# Nanobody design against a STAS domain protein

The target is a STAS domain-containing protein from Candidatus Muproteobacteria, and the sequence used may be one domain of it. The site is a mostly helical surface that mixes hydrophobic and polar side chains.

Target sequence: MDSVRAKRRAGETKLVLDSVLDVSRAQALYRTLDQALGQSAPIVMDGSRVERVDTAAVQMLAAFGRAAHERGLKLKWQAPSAALRQAVDLLGLGAMCGFEA

The starting binder is a 120-residue nanobody: DVQLVESGGGLVQPGGSLRLSCAASGDISSILFMGWYRQAPGKQRELVATIFKNGVILYADSVKGRFTISRDNAKNTVYLQMNSLRPEDTAVYYCNALVLLPSGKPGNYWGQGTLVTVSS

Computed backbone of the complex, before any changes:
Amino acid sequence: MDSVRAKRRAGETKLVLDSVLDVSRAQALYRTLDQALGQSAPIVMDGSRVERVDTAAVQMLAAFGRAAHERGLKLKWQAPSAALRQAVDLLGLGAMCGFEA
Amino acid sequence: DVQLVESGGGLVQPGGSLRLSCAASGDISSILFMGWYRQAPGKQRELVATIFKNGVILYADSVKGRFTISRDNAKNTVYLQMNSLRPEDTAVYYCNALVLLPSGKPGNYWGQGTLVTVSS
């Protein structure tokens, strides 16, 4: 459970991303994101710790952001790290992830 | 282990169509996503389209409305229907998949690439 941790409180789901988002933790990341989408509560993403991220993780985060938008779920990012922003921008997926400029 | 095999590339005139296929074979428990990247000469590899296990689909803005990704889960195969092709779509197209092995270990796999050339 090292790629993402989820906390549930009444009316909100907070997801805290770990420092390394790589293929070895991809199933855990996918499962946690998918479960958060199924709960219909507002979502807060804490990306402040992310130091390294691979293409699989970026695609999952982009798909998650798009799915949340399509379902009308409020999604807010808390402090996406520079490394996360750079990886997302290199793949052209920044708008899909829902980063605030 | 897992192999991704693309097919369907070729030479086509502007405005034409091609359909790419990518089949995943090997010892696979499940596929978390499967899709396509492309790389034109002198450019970085870029996402074209991806379809996720839960049905979410991503498209690059440059291909939206012209390309359609679909899948056949029984065959572990993804398809890319490319319509209204333009010279700027010329690239090597790579299949990409995130696969869960029976051991529970995930892997990010790439195919060898198939060339699509769009020219008059």

All structures and changes in binding described here are computed, not measured. Numbering runs sequentially along each chain, without an antibody scheme. Each candidate is compared with the parent, the best design at that point.

At the start, the binder's CDR1 meets target Q27, A56 and Q59. CDR2 lies across target Y30 and the helix from Q59 to A67, while CDR3 reaches V23, A26 and T55.

## CDR3 and CDR2 at the edges of the site

The first candidate is P106→A in CDR3, where the proline rests against target V23 and S24. Under this change, predicted binding is better, and the candidate becomes the parent. The alanine only grazes V23 and A26, while binder L32 loses contact with target Q27 and binder N108 loses its hydrogen bond to T55. The contacts do not explain the gain, though removing the proline ring may let the loop settle more comfortably.

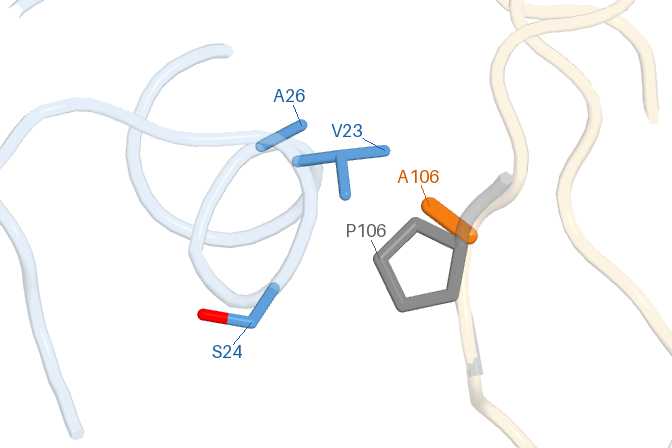
P106→A beside target V23, S24 and A26, with the old side chain in gray, the new one in orange and target residues in blue. Only one of the repeated predictions is pictured each time, with dashes for its possible hydrogen bonds; the text counts only contacts that most of the models share.

V56→F alters a CDR2 valine that lies against target A63 and A67. The change weakens predicted binding. The phenylalanine keeps A67 and reaches L37 and R71 but leaves A63, and binder L32 loses target Y30. The ring may be too large to sit close to the helix as valine does.

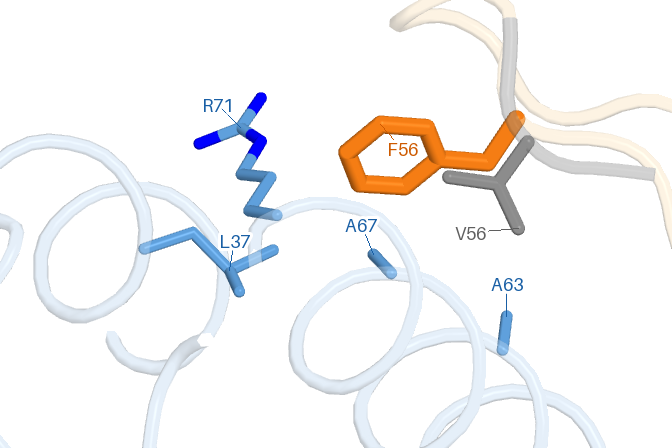
V56→F with target L37, A63, A67 and R71.

N108→D replaces a CDR3 asparagine that, in this parent, only brushes target V23, T55 and A56. It seems from the model that this variant binds less strongly than the parent. The aspartate sits against V23. A charge is probably costly to shield from water here, since none of these neighbours can balance it.

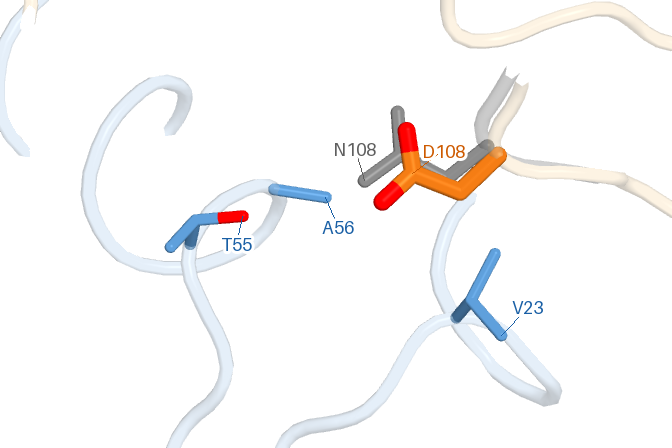
N108→D with target V23, T55 and A56.

F52→L/V56→I changes CDR2 in two places: F52 touches target Q59, M60 and A63, and V56 touches A63 and A67. The variant brings a predicted affinity gain and becomes the parent. L52 now meets Y30, A63 and F64, while I56 adds F64 to the valine's contacts. Elsewhere, binder L32 regains Q27, T50 presses closer to Q59, and D61 forms a salt bridge with target R66, although binder N96 loses its hydrogen bond to Q59. Branched aliphatic chains plausibly fit well around A63 and F64, but neither change can be credited alone.

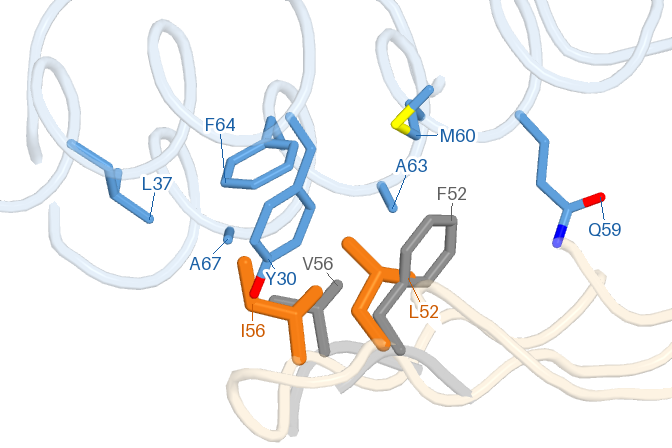
F52→L/V56→I with target Y30, L37, Q59, M60, A63, F64 and A67.

## The surface around target Q27 and Y30

L32→F/L52→M replaces the CDR1 leucine lying against target Q27 and Y30, and the CDR2 leucine against Y30, A63 and F64. Computed affinity following these changes turns out lower. F32 keeps the same neighbours, whereas M52 trades Y30 and F64 for M60. The binder also loses the D61 salt bridge, the contact of A106 with V23, and the N108 hydrogen bond to T55, which had returned in the parent. This suggests a shift across the interface, without showing which change causes it.

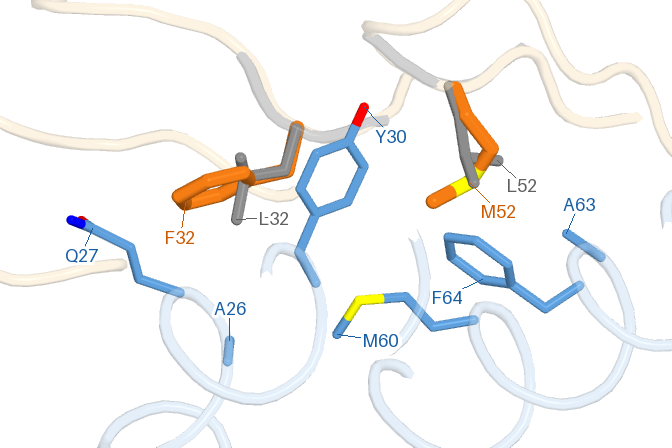
L32→F/L52→M with target A26, Q27, Y30, M60, A63 and F64.

A106→M lengthens a CDR3 side chain that now rests against target V23. After this change, the binder is predicted to hold on about as tightly as the parent, which is retained. Methionine reaches Q27 as well as V23, but binder L98 loses target A26. The added contact and the lost one may roughly cancel.

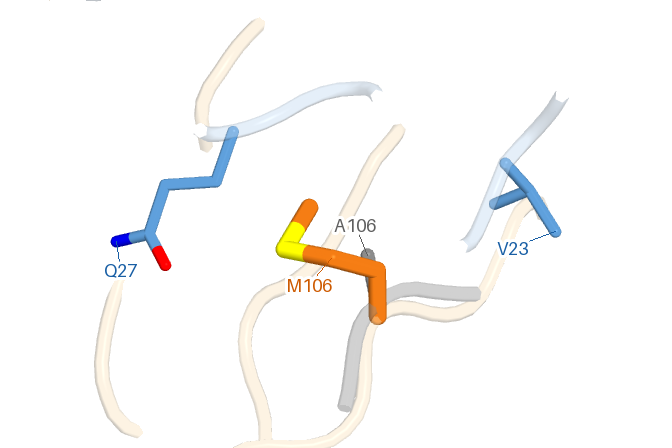
A106→M with target V23 and Q27.

The next candidate makes L32→F alone, replacing the leucine against target Q27 and Y30. Under this change, modelled binding is worse. The ring keeps both neighbours and adds M60, so the contacts offer no clear explanation. The result does show that F32 could account for the loss seen when it was paired with M52.

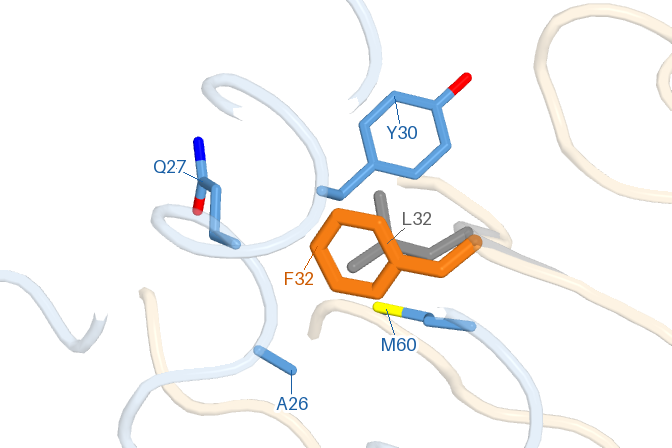
L32→F with target A26, Q27, Y30 and M60.

L32→M/Y59→W combines another change at the leucine beside target Q27 and Y30 with one at a CDR2 tyrosine that only skims target M96. The pair weakens predicted binding. M32 keeps the leucine's neighbours, W59 makes only faint contact with R66, and binder A106 loses V23. The tryptophan appears to add little, and a flexible methionine may cost more to hold in place, but their effects cannot be separated.

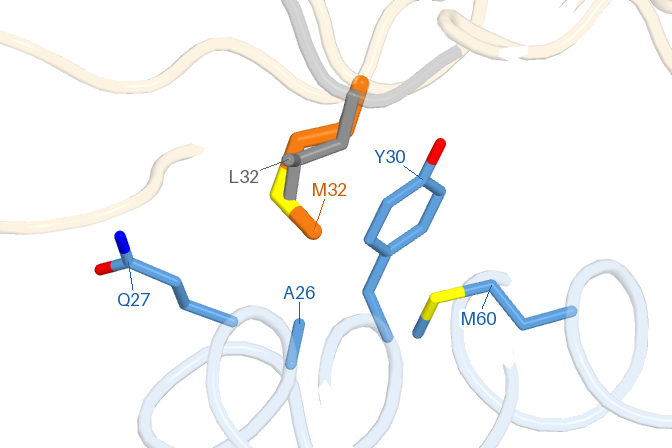
L32→M with target A26, Q27, Y30 and M60.

A106→L returns to the alanine against target V23. This variant seems, by prediction, to bind less strongly than the parent. Leucine touches V23, A26 and Q27, and binder L98 again loses A26. Both larger side chains therefore appear to compete with L98 for space, with flexible methionine perhaps adapting better than branched leucine.

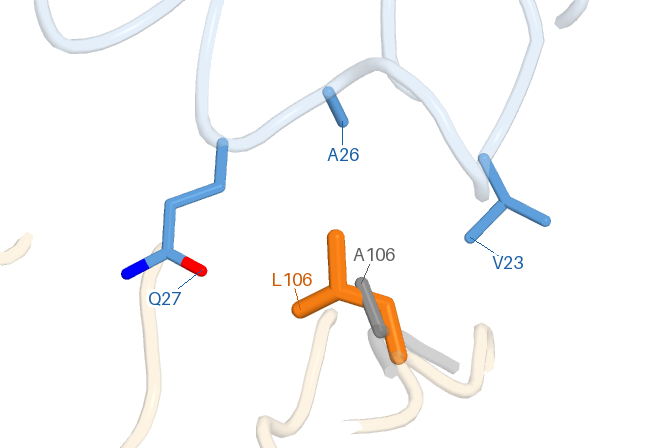
A106→L with target V23, A26 and Q27.

## Around target Q59 and T55

T50→I/L52→Y alters the CDR2 threonine that lies against target Q59 and hydrogen-bonds to it, along with the leucine against Y30, A63 and F64. The variant brings a large predicted affinity loss. The complex cannot be modelled reliably, so no new contacts can be assigned. Isoleucine lacks the hydroxyl that serves Q59, and tyrosine may crowd the neighbouring space; either or both could be responsible.

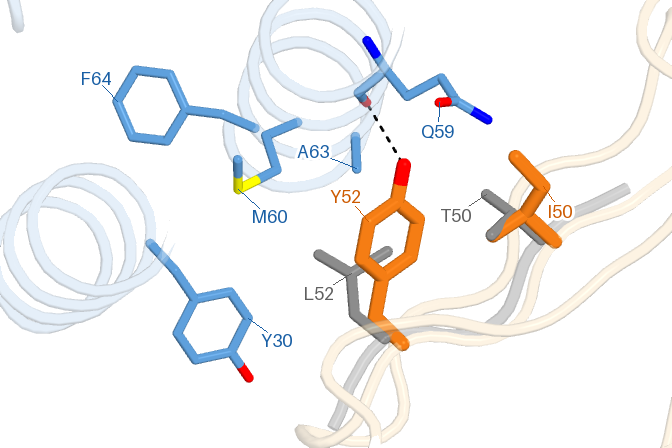
T50→I/L52→Y with target Y30, Q59, M60, A63 and F64.

F33→P/G104→S replaces the CDR1 phenylalanine covering target A56, Q59 and M60, and a CDR3 glycine just within reach of Q27. Predicted affinity following these changes turns out far lower. P33 only grazes Q59, and S104 has no consistent contact with the target. New contacts from binder L32 to A26 and L98 to V23 do not compensate. Losing the ring from the middle of the interface is a likely cause, though both changes may also distort their loops.

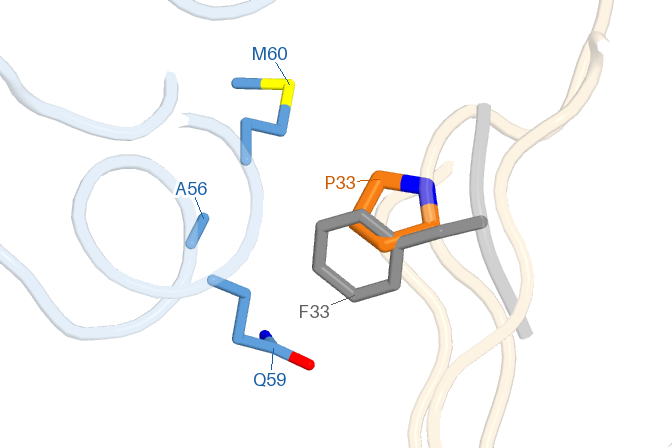
F33→P with target A56, Q59 and M60.

N108→L replaces the CDR3 asparagine that hydrogen-bonds to target T55 in this parent. After the change, the binder is predicted to hold on more tightly, and this candidate becomes the parent. Leucine lies against T55 and A56. In the framework, W110 now meets T55 and L47 meets Q59, while CDR3 N96 recovers its hydrogen bond to Q59. Together with the aspartate result, this suggests that the methyl groups of T55 and A56 suit a nonpolar partner better than a polar or charged one.

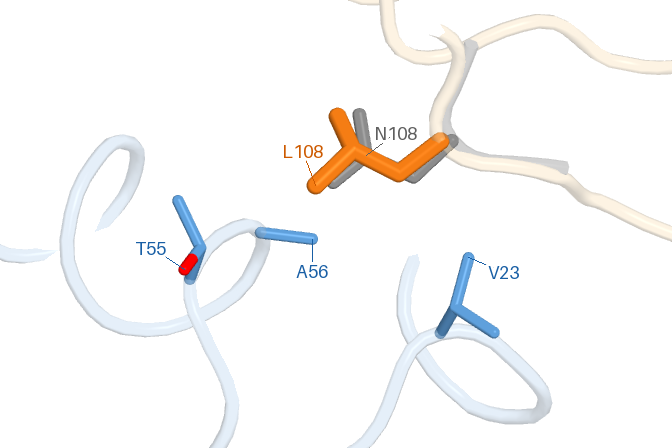
N108→L with target V23, T55 and A56.

## CDR1 and CDR2 beside target Y30

L32→Q puts an amide in place of the leucine against target Q27 and Y30. Under this change, predicted binding is worse. Glutamine keeps only a light touch on Y30, and binder L98 loses target A56. A flexible polar chain probably covers this surface less well than leucine.

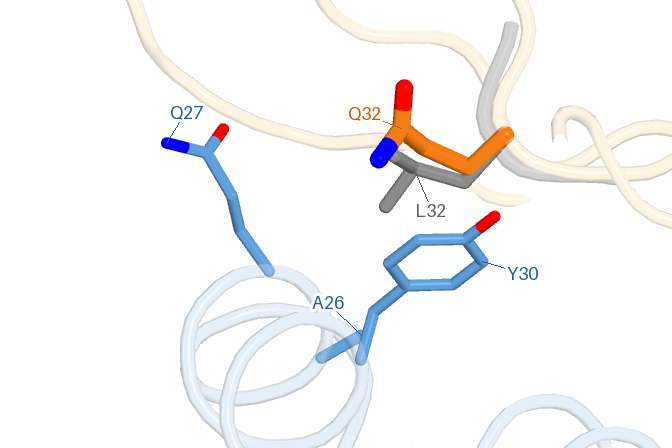
L32→Q with target A26, Q27 and Y30.

L32→Y replaces that same leucine, still against Q27 and Y30, with a phenol ring. The change has essentially no effect on predicted binding, so the parent stays. Tyrosine keeps both contacts and adds a hydrogen bond to Q27. That bond may offset whatever cost a ring carries here, although phenylalanine was tested in an earlier parent.

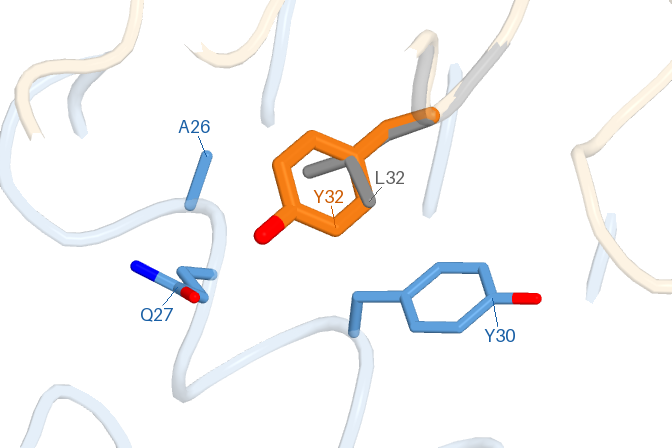
L32→Y with target A26, Q27 and Y30.

L32→Y/L52→M changes both the leucine against target Q27 and Y30 and the one against Y30, A63 and F64. It seems from the model that this variant binds about as strongly as the parent, which is again retained. Y32 makes its hydrogen bond to Q27, and M52 exchanges Y30 for M60 while keeping A63 and F64. Binder L98 gains M60, and L100 loses Q27. Since Y32 alone is neutral, methionine appears to be tolerated at position 52 in this setting.

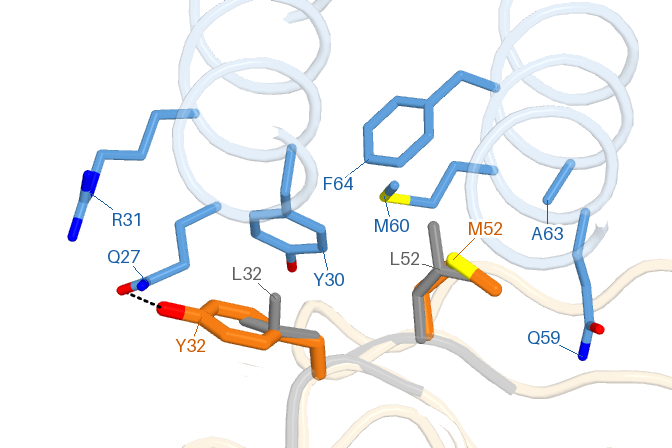
L32→Y/L52→M with target Q27, Y30, R31, Q59, M60, A63 and F64.

L32→I/N54→E pairs a change at the leucine beside target Q27 and Y30 with one in CDR2. There, N54 lies against Y30, makes a backbone hydrogen bond with it, and also hydrogen-bonds to D34. The variant brings a predicted affinity loss. I32 keeps the leucine's neighbours, but E54 makes no lasting contact and binder L52 loses A63, while binder K53 gains a salt bridge to D34. Lost hydrogen bonds and repulsion between glutamate and D34 are plausible causes, though a contribution from I32 cannot be excluded.

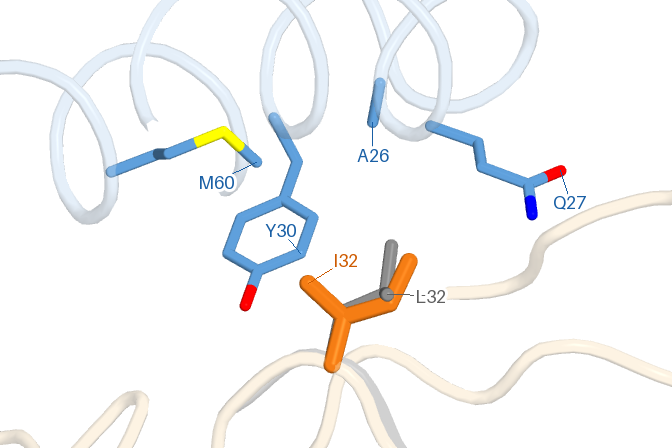
L32→I with target A26, Q27, Y30 and M60.

## The resulting design

The best design carries F52→L/V56→I/P106→A/N108→L. It is predicted to bind far better than the starting nanobody, and its interface is modelled with confidence.

Its sequence is: DVQLVESGGGLVQPGGSLRLSCAASGDISSILFMGWYRQAPGKQRELVATILKNGIILYADSVKGRFTISRDNAKNTVYLQMNSLRPEDTAVYYCNALVLLPSGKAGLYWGQGTLVTVSS

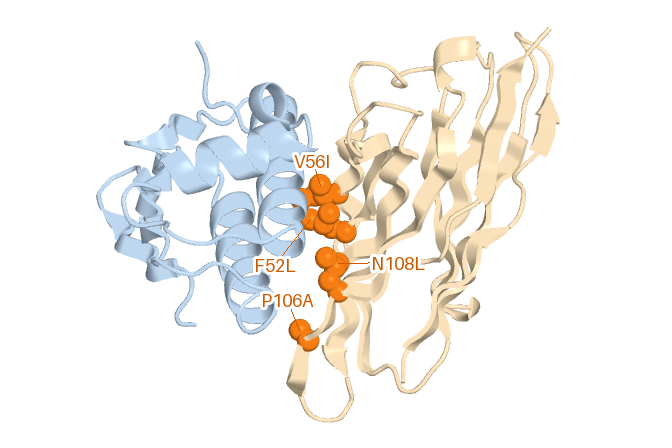
The whole final complex, with the target in pale blue, the binder in pale orange and the side chains that differ from the start as orange spheres.

## What this target wants from a binder

The predictions favor a polar centre surrounded by closely fitted hydrophobic side chains. Target Q59 hydrogen-bonds to binder Y37, T50 and N96, with F33 and L47 alongside, and binder N54 ties down target Y30 and D34. Candidates that replace F33, T50 or N54 all fare worse, although each also carries another change. Framework Q44, which hydrogen-bonds to the backbone of target D89 and L90, and CDR2 L58, against A62, A63, R66 and M96, extend the interface but remain untested.

Around this centre, the predictions favor medium-sized aliphatic residues: leucine at binder position 52 together with isoleucine at 56 over target A63 and F64, and leucine at 108 over T55 and A56. Position 32 does best with leucine or tyrosine against Q27 and Y30. At 106, alanine is enough and leaves room for L98, while methionine adds nothing.

The predictions argue against phenylalanine at 32 or 56, glutamine at 32, leucine at 106 and aspartate at 108, and less directly against an acidic residue facing target D34. On this surface, a side chain that touches more of the target does not necessarily improve predicted binding, especially when it displaces a neighbour.